# Fitting an antibody Fv to an acidic site on proteic killer suppression protein

The site on this target, the proteic killer suppression protein from Actinomycetes, posed a problem of mixed chemistry. Aspartates and glutamates were spread across its helix, strands and loops, but among them lay arginines, aromatic rings and accessible backbone. A binder had to cover this surface while compensating for the water it displaced from charged groups.

Target sequence: MHVEYDSNDLERLCTDEKEMKRERSDLVKKLPLRIKALEEAQSVSHLKEHDPLGHWHQLTGDWEGHWAGSVSKNHRIIIRPEGVARDALGEAVFVTVVEAGYDYH

Starting Fv: VH: QVQLQQSGPRLVRPSQTLSLTCAISGDSIRSFGASWSWIRQSPSRGLEWLGRTKYKSKWNNDYAVSVKSRITVNPDTSRNQFTLQLNSVTPEDTALYYCARFTNTAYDYSFHYWGQGTLVTVSS VL: QSALTQPASVSGSPGQSITISCTGTSSDVRYINLLTWYQQHPDKAPKVLLYYVTQRPSGVSSRFSGSKSGNTASLTISGLQAEDQADYHCSSRAFGRTYVFGGGTKLTVL

Computed backbone of the complex, before any changes:
């Protein structure tokens, strides 16, 4: 899919290995795998099959319109599917990464 | 509802800094999913998006390539307002300047709320 | 740079239907579904007319409709009225978290 980032800092964290090791060394094993899955998957609905270890799922509540994947036991990557209807998020072929180490707790 | 009120000087000399302020009522500048933009309009270029600021854990800014080297958008949480600074202005920066609130959802990339506009003339 | 190309002017008579086009470059084709139309009367800020190509905000007349075909979005105004005389702008999200406007179309009601 086409992947964009919600800020310059978030883009560096997700795409620059040196920056990731410096700022979030706890993510260096799994975050690159989630980013690669985002780049390779044909659409959001294909993420679960393409990257089963990502535990990809749709969010609700305050995060309505977003999906999450796993980057550690306690941290998530959060994406926003773009250019699709509210009830068709899985059809998106364009996503924005909005969080890359979000702690639910 | 949401209202945007602009203020600032209408005449700026070449090479100086253009500064405008946008005060927000009926919403918080830190509102989840909202971003706060400056847009200008001139006869030669039409509507031109300049840049934005957005709160997400910290303030994040994005700027149009054409002005990226000269522009700063500064949020002020305590006053619930944001400012435009455009450095080293020339007569080509003469335009009607708007602030606007951007809706950021998966399907609505629109400016639904605009300030009243400020005509800024850059001349000696 | 992505460009949205609009005709500079369009004219019509009261009661007619008119169409205004907005054509993106290849770099903007990914965002064509995020296209917004604005109406702007003299000395006023632009007002959202349609978003997501076809969606009307509350209070916008059903005389305004949108469509797309390939890399071109279209605004159609049916039953043209004198108050429809205004400038019309298309806009879309662009690459790198930026936003772009078309050049604008002046509609004259004759």
């Amino acid at each position: 899919m086409h992947v964009e980032y919600d800020s310059n800092d978030l883009e560096r964290l997700c795409t620059d290995e040196k920056e990731m090791k410096r700022e979030r060394s706890d993510l260096v094993k799994k975050l690159p795998l989630r980013i690669k899955a985002l780049e390779e998957a044909q659409s959001v609905s294909h993420l679960k099959e393409h990257d089963p270890l990502g535990h990809w799922h749709q969010l609700t509540g305050d995060w309505e319109g977003h999906w999450a994947g796993s980057v550690s036991k306690n941290h998530r990557i959060i994406i926003r599917p773009e250019g699709v209807a509210r009830d068709a998020l899985g059809e998106a072929v364009f996503v924005t990464v909005v969080e890359a180490g979000y702690d639910y707790h | 509802q949401v209202q945007l009120q602009q203020s600032g000087p209408r005449l700026v000399r070449p090479s100086q800094t253009l500064s405008l302020t946008c005060a927000i009522s009926g919403d918080s500048i830190r509102s989840f999913g909202a971003s706060w933009s400056w847009i200008r309009q001139s006869p030669s270029r039409g509507l031109e998006w300049l840049g934005r600021t957005k709160y997400k854990s910290k303030w994040n800014n994005d700027y149009a390539v054409s002005v990226k080297s000269r522009i700063t958008v500064n949020p002020d949480t305590s006053r619930n307002q944001f400012t435009l600074q455009l450095n080293s202005v020339t007569p080509e920066d003469t335009a009607l300047y708007y602030c606007a609130r951007f809706t950021n959802t998966a399907y609505d990339y629109s400016f639904h709320y605009w300030g009243q506009g400020t005509l800024v003339t850059v001349s000696s | 740079q992505s460009a949205l190309t609009q005709p500079a002017s369009v004219s019509g008579s009261p009661g007619q239907s008119i169409t205004i086009s907005c054509t993106g470059t290849s770099s903007d084709v990914r965002y064509i579904n995020l296209l917004t139309w604005y109406q702007q009367h003299p000395d006023k800020a632009p007002k959202v007319l349609l978003y997501y190509v076809t969606q009307r905000p509350s209070g916008v007349s059903s005389r305004f409709s949108g469509s797309k075909s390939g890399n071109t979005a279209s605004l159609t105004i049916s039953g043209l009225q004198a108050e429809d005389q205004a400038d019309y702008h298309c806009s879309s999200r662009a690459f790198g978290r930026t936003y772009v406007f078309g050049g604008g179309t002046k509609l004259t009601v004759l």

Every structure and binding effect described here was computed, and none was measured. Binder residues are marked HC (heavy chain) or LC (light chain), and unmarked residues belong to the target. Numbering is sequential along each chain and follows no antibody scheme. Each candidate was built on and compared with the current lead, initially the starting Fv.

## 1. LC F95R and LC R97N

Both mutations fell in CDR-L3. LC Phe95 rested against His2, while LC Arg97 lay along Asp6 and Ser7 and hydrogen-bonded to Asn8 and the Tyr5 backbone. The candidate came out far behind in the prediction and was dropped. It could not be placed reliably on the target. Losing an aromatic contact or arginine's long reach may have been responsible, but the effects were not separable.

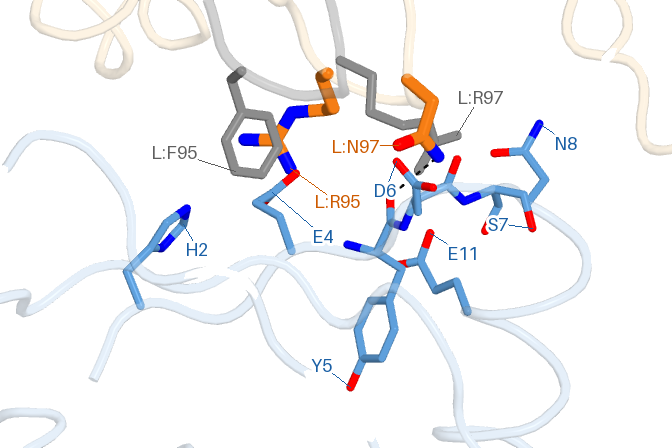
LC R97N and LC F95R near target His2 and Glu4 through Asn8, with old side chains in gray, new ones in orange and target residues in blue. The close-ups each come from a single predicted structure, whose polar contacts are dashed; the text counts only contacts that most of the models share.

## 2. HC T105Y and LC Y52W

HC Thr105 in CDR-H3 only grazed Glu82. LC Tyr52 in CDR-L2 covered Gly83 and Val84 and hydrogen-bonded to the Gly83 backbone. The predicted effect of enlarging both was negative, so the current lead stood. No dependable binding geometry emerged, leaving crowding of this target loop as only a possible explanation.

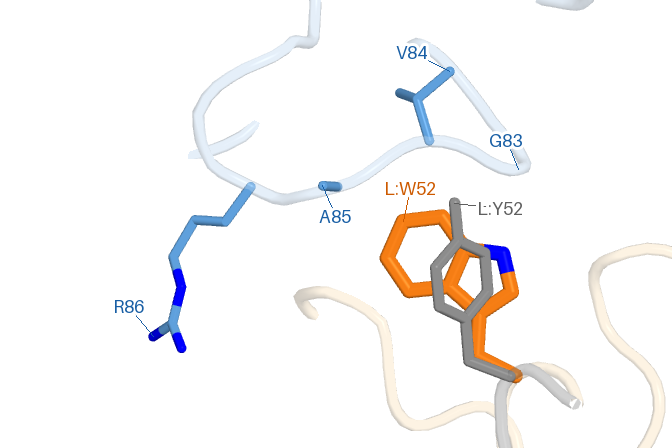
LC Y52W, superimposed on the earlier pose, beside target Gly83 through Arg86.

## 3. HC K58R and LC R97Y

HC Lys58 in CDR-H2 formed a salt bridge with Asp9, and LC Arg97 followed the target from Tyr5 to Asn8. With both replaced, the modelled interaction became much weaker, and the pair was discarded. The pose was too uncertain to read. Because HC K58R preserved its charge, suspicion fell more on LC R97Y, although neither was tested alone.

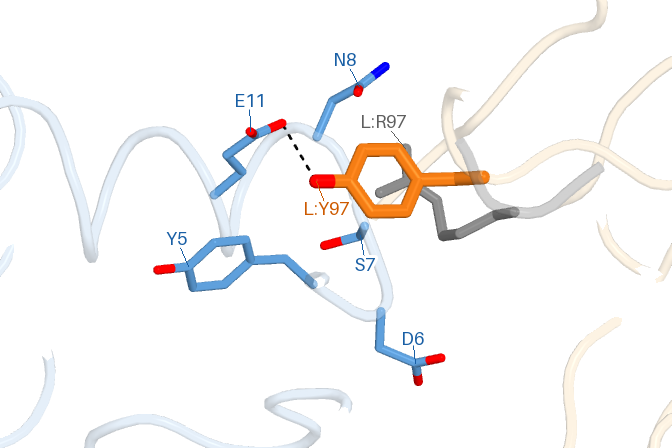
LC R97Y with target Tyr5 through Asn8 and Glu11.

## 4. LC R97H

Here only LC Arg97, the hydrogen-bond partner of Asn8 and the Tyr5 backbone, was exchanged. The predicted effect was strongly negative, and arginine stayed. No trustworthy pose was found. Histidine is shorter and mostly neutral, so it probably could neither span the same stretch nor complement its acidity.

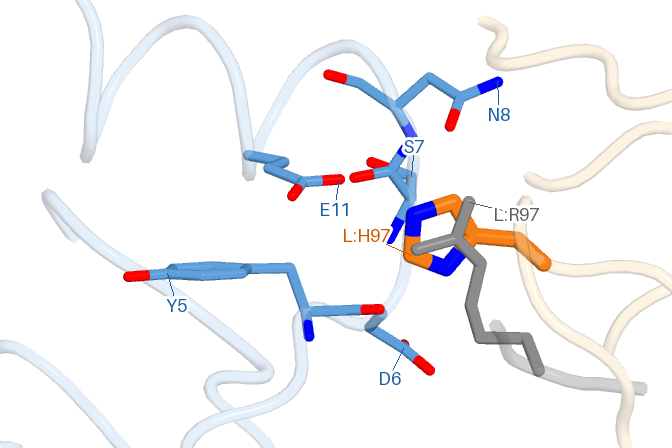
LC R97H alongside target Tyr5 through Asn8 and Glu11.

## 5. HC K56Y and LC R93S

HC Lys56 in CDR-H2 paired with Asp6, hydrogen-bonded to the Val98 backbone and leaned on Val98 and Glu99. LC Arg93 in CDR-L3 bridged Glu4 and Glu82, close to the like-charged Arg80. This candidate fell far behind in the prediction and was not kept. Its placement was unresolved, but removing two positive charges that faced carboxylates was a plausible cause.

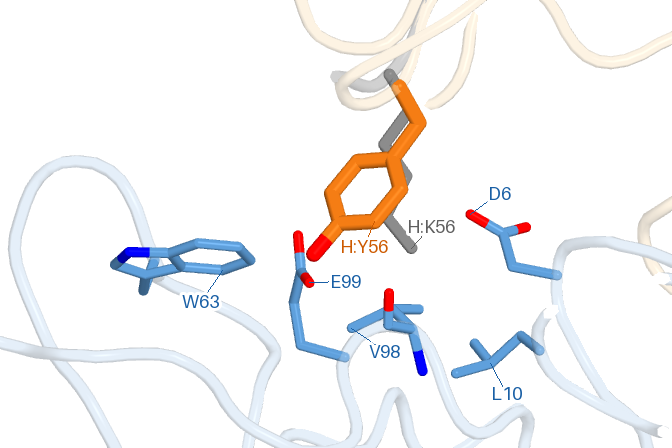
HC K56Y, overlaid on the earlier pose, near target Asp6, Trp63, Val98 and Glu99.

## 6. LC N33L

LC Asn33 in CDR-L1 made only glancing contact with Gly83. With leucine there, the modelled interaction grew much stronger, and this candidate became the current lead.

The leucine itself merely brushed Gly83 and Val93. Elsewhere, HC Asn104 settled against Arg80, LC Tyr52 against Glu82 and LC Gln55 against Ala85, while HC Tyr109 lost its hydrogen bond to Glu82. The leucine's own contacts did not explain so large a gain, which may have come from a change in how the surrounding loops sat.

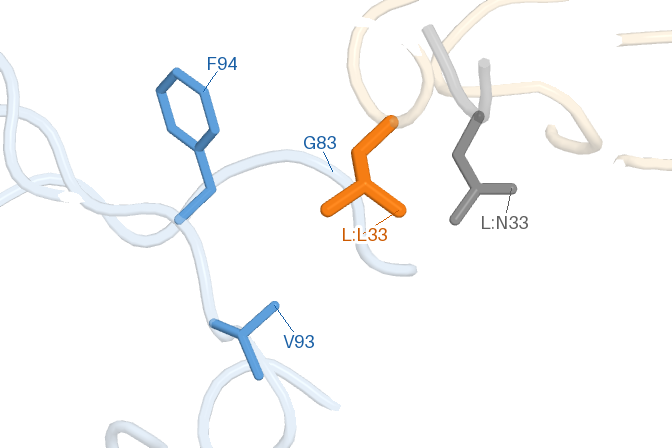
LC N33L near target Gly83, Val93 and Phe94.

## 7. LC Y52Q

In the current lead, LC Tyr52 lay across Glu82, Gly83 and Val84. Glutamine had a strongly negative predicted effect and was rejected. It only skimmed Gly83 through Ala85. HC Ala106 gained contact with Gly65 and Arg80, but HC Asn104 left Arg80, and LC Tyr31 lost its hydrogen bond to Glu4 and its contact with Phe94. A flat ring probably covered the glycine-containing loop better than a flexible amide could.

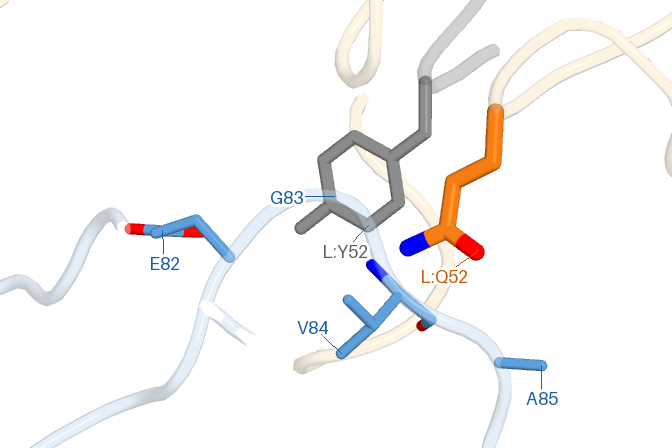
LC Y52Q beside target Glu82 through Ala85.

## 8. LC L34N

LC Leu34 in CDR-L1 sat against Glu82 and Phe94. The asparagine candidate came out behind in the prediction, so leucine remained. The new amide hydrogen-bonded to Glu82, and the Fv shifted. HC Lys56 gained a salt bridge to Glu99, HC Tyr107 met Gly65 and HC Tyr109 hydrogen-bonded to Arg80. However, HC Phe32 parted from Trp63, HC Asn104 from Arg80, and LC Tyr31 lost its hydrogen bond to Glu4. The new polar contacts apparently did not repay the lost packing.

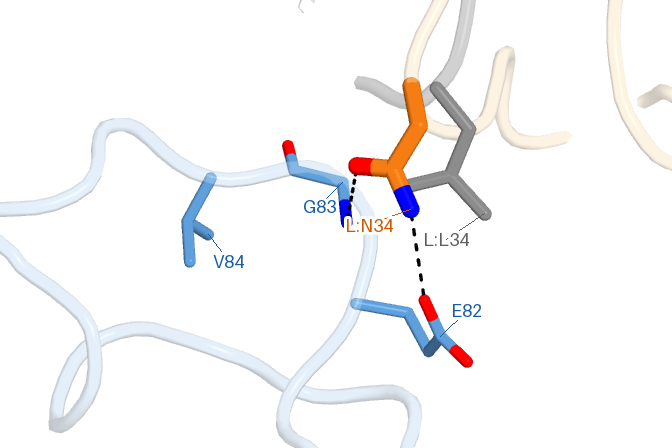
LC L34N near target Glu82, Gly83 and Val84, with the old binder laid onto the new pose.

## 9. HC N60F

HC Asn60 in CDR-H2 was just within reach of Ser7. Phenylalanine left the modelled interaction essentially unchanged and was not adopted. The ring pressed against Ser7 and Asp9, but these small polar partners probably offered little hydrophobic surface to bury.

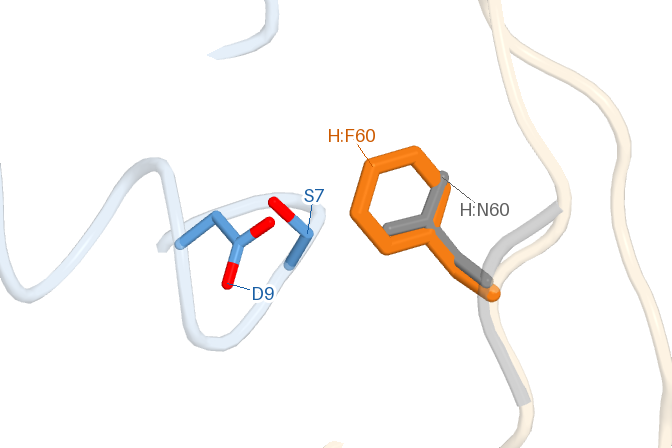
HC N60F next to target Ser7 and Asp9.

## 10. LC Y52W and LC R97L

LC Tyr52 covered Glu82 through Val84, and LC Arg97 now had a salt bridge to Glu11 besides its contacts from Tyr5 to Asn8. Replacing both made the modelled interaction far weaker, and neither mutation was retained.

Tryptophan covered Gly83 and Val84 but not Glu82. Leucine touched Glu4 and Ser7 with none of arginine's polar bonds. LC Tyr31 also lost its hydrogen bond to Glu4, while LC Leu34 left Glu82 and LC Gln55 left Ala85. Losing the arginine was a likely contributor, given candidate 4, but tryptophan's share was unknown.

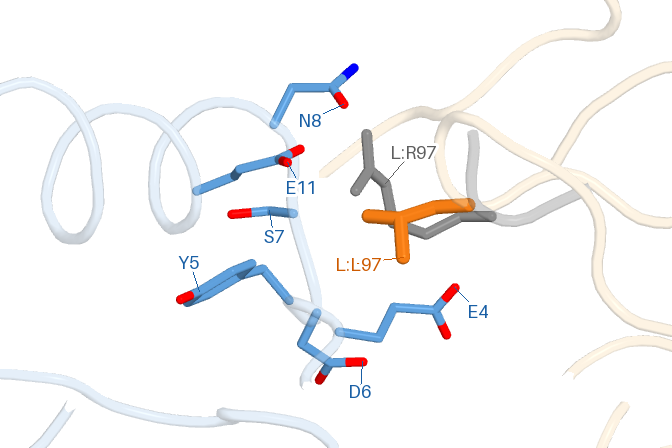
LC R97L with target Glu4 through Asn8 and Glu11.

## 11. LC Y52K

Lysine replaced the LC Tyr52 ring over Glu82, Gly83 and Val84. The prediction put this candidate far behind, and tyrosine was kept. Lysine made only faint contact with Gly83 and Val84, formed no salt bridge to Glu82, and LC Gln55 slipped off Ala85. As with glutamine, the result suggested that this position depended on a broad packing surface, which charge could not replace.

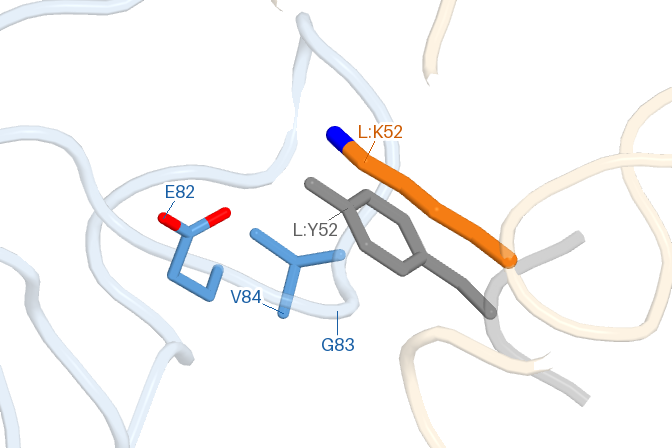
LC Y52K beside target Glu82, Gly83 and Val84.

## 12. LC R93S

LC Arg93, salt-bridged to Glu4 in the current lead, was now mutated alone. The predicted effect was large and negative, so the arginine stayed. The model gave no reliable placement, but serine presumably lacked both the charge and the length to engage Glu4. This mutation might therefore have accounted for candidate 5, leaving the cost of HC K56Y unknown.

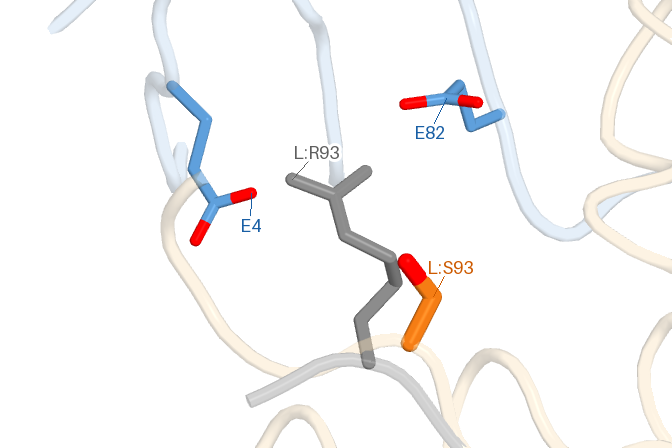
LC R93S, superimposed on the earlier pose, with target Glu4 and Glu82.

## 13. HC A106I and LC R30I

HC Ala106 in CDR-H3 lightly touched Gly65 and Arg86, while LC Arg30 in CDR-L1 rested on His2. The double isoleucine candidate came out ahead in the prediction and became the current lead.

HC Ile106 fitted against Glu64 and Arg86, and LC Ile30 kept the His2 contact while adding Phe94. Both plausibly buried more nonpolar surface, which even charged target residues offer along their carbon stems. Neither mutation was isolated, so the credit belonged to the pair.

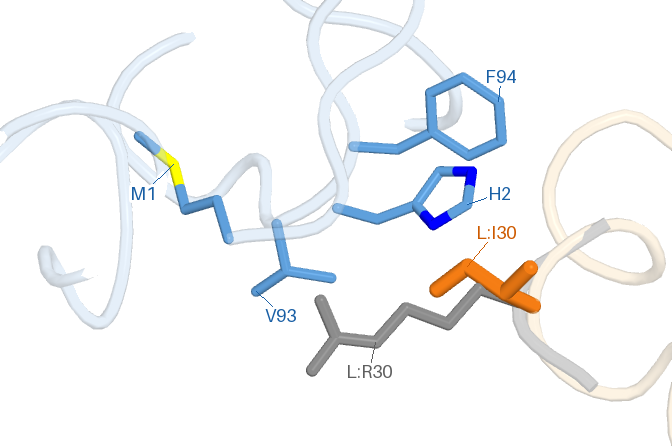
LC R30I among target Met1, His2, Val93 and Phe94.

## 14. HC G33L and HC N104T

HC Gly33 in CDR-H1 had no consistent target partner, whereas HC Asn104 in CDR-H3 lay against Arg80. The modelled interaction weakened sharply, and both mutations were set aside. No clear pose emerged. Leucine might have strained a loop that needed glycine, or threonine might have disturbed the fit at Arg80.

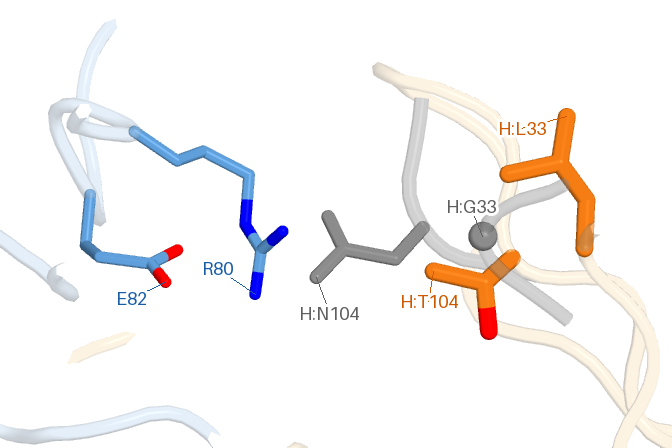
HC N104T and HC G33L, shown with target Arg80 and Glu82.

## 15. HC K58T

Threonine replaced HC Lys58, the salt-bridge partner of Asp9. The predicted effect was negative, and lysine was retained. Threonine found no lasting contact, and LC Ile30 also lost touch with His2. The charge pair appeared useful, though its removal cost less than mutating LC Arg93 or LC Arg97 had in earlier leads.

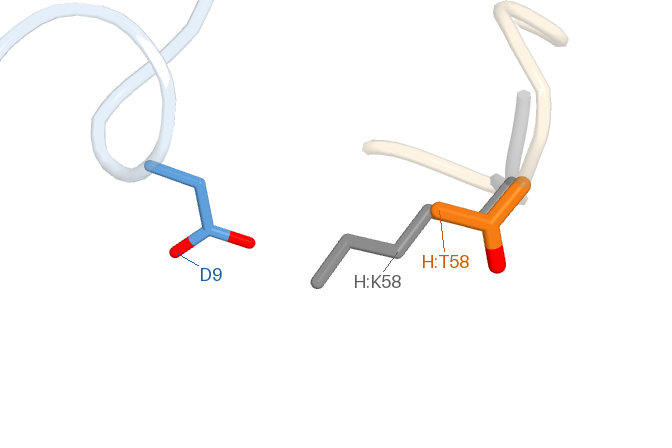
HC K58T near target Asp9.

## 16. HC N104T

This candidate changed only HC Asn104, which rested against Arg80. It finished far behind in the prediction and was dropped. Its binding geometry was uncertain, but threonine's branch near the backbone may have distorted CDR-H3, or the amide itself may have mattered. HC N104T was thus enough to explain candidate 14, leaving HC G33L unjudged.

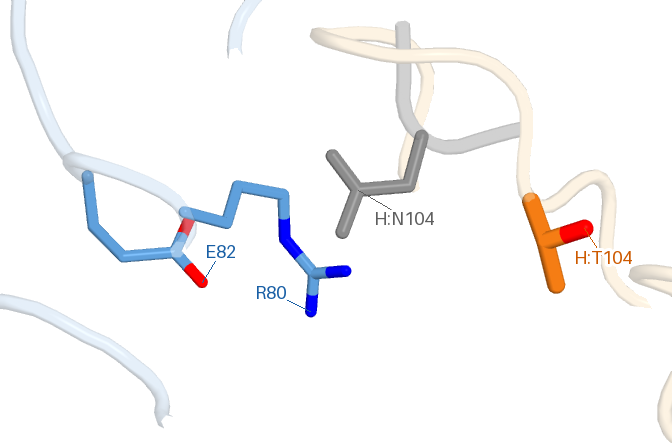
HC N104T beside target Arg80 and Glu82.

## 17. HC Y107D

HC Tyr107 in CDR-H3 lay against Arg86. With aspartate there, the candidate came out about level in the prediction, and the current lead was unchanged. A salt bridge to Arg86 replaced the ring contact, its benefit probably offset by lost packing and the cost of dehydrating the charges.

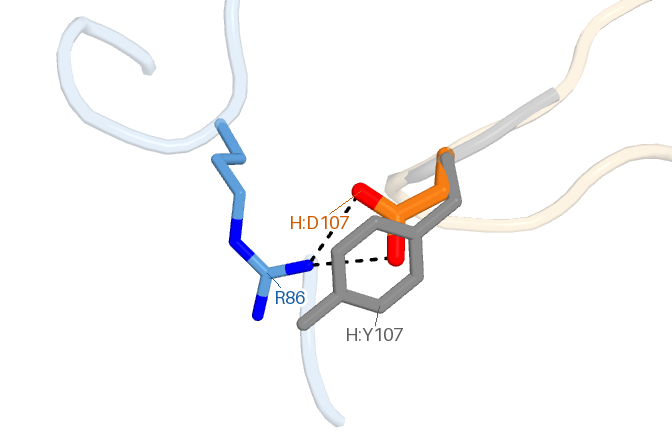
HC Y107D next to target Arg86.

## The resulting design and the target's preferences

The best design overall was candidate 13, carrying LC N33L, LC R30I and HC A106I. Its modelled interaction was much stronger than that of the starting Fv, and its interface was predicted with confidence.

Final Fv: VH: QVQLQQSGPRLVRPSQTLSLTCAISGDSIRSFGASWSWIRQSPSRGLEWLGRTKYKSKWNNDYAVSVKSRITVNPDTSRNQFTLQLNSVTPEDTALYYCARFTNTIYDYSFHYWGQGTLVTVSS VL: QSALTQPASVSGSPGQSITISCTGTSSDVIYILLLTWYQQHPDKAPKVLLYYVTQRPSGVSSRFSGSKSGNTASLTISGLQAEDQADYHCSSRAFGRTYVFGGGTKLTVL

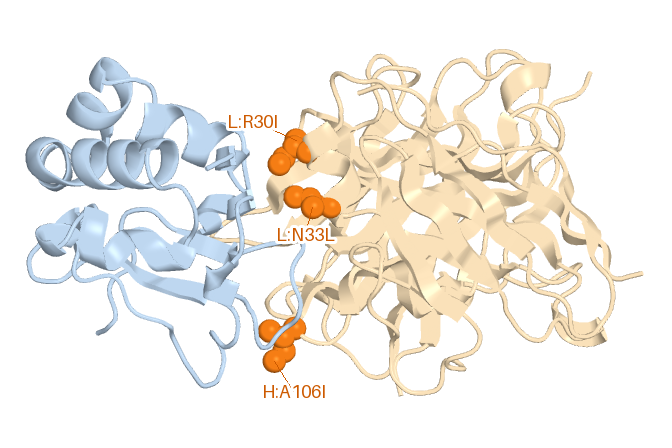
The whole final complex, with the target in pale blue, the binder in pale orange and side chains that differ from the start as orange spheres.

The predictions favored long, positive side chains facing the target's acidic N-terminal stretch: LC Arg93 at Glu4, LC Arg97 along Tyr5 to Asn8, and HC Lys58 at Asp9. HC Lys54 and HC Lys56 also paired with Asp6, although their individual contributions were untested. Around Arg80 to Val84, shape appeared to count for more, with asparagine preferred at HC 104, tyrosine at LC 52 and leucine at LC 34.

The predicted gains came from aliphatic side chains at lightly engaged positions: leucine at LC 33, and isoleucines introduced together at LC 30 and HC 106. HC 60 tolerated phenylalanine and HC 107 aspartate, without benefit. The predictions argued against removing the CDR-L3 arginines or the charge at HC 58, placing threonine at HC 104, or trading the packing at LC 34 and LC 52 for flexible polar groups, even where a new hydrogen bond formed.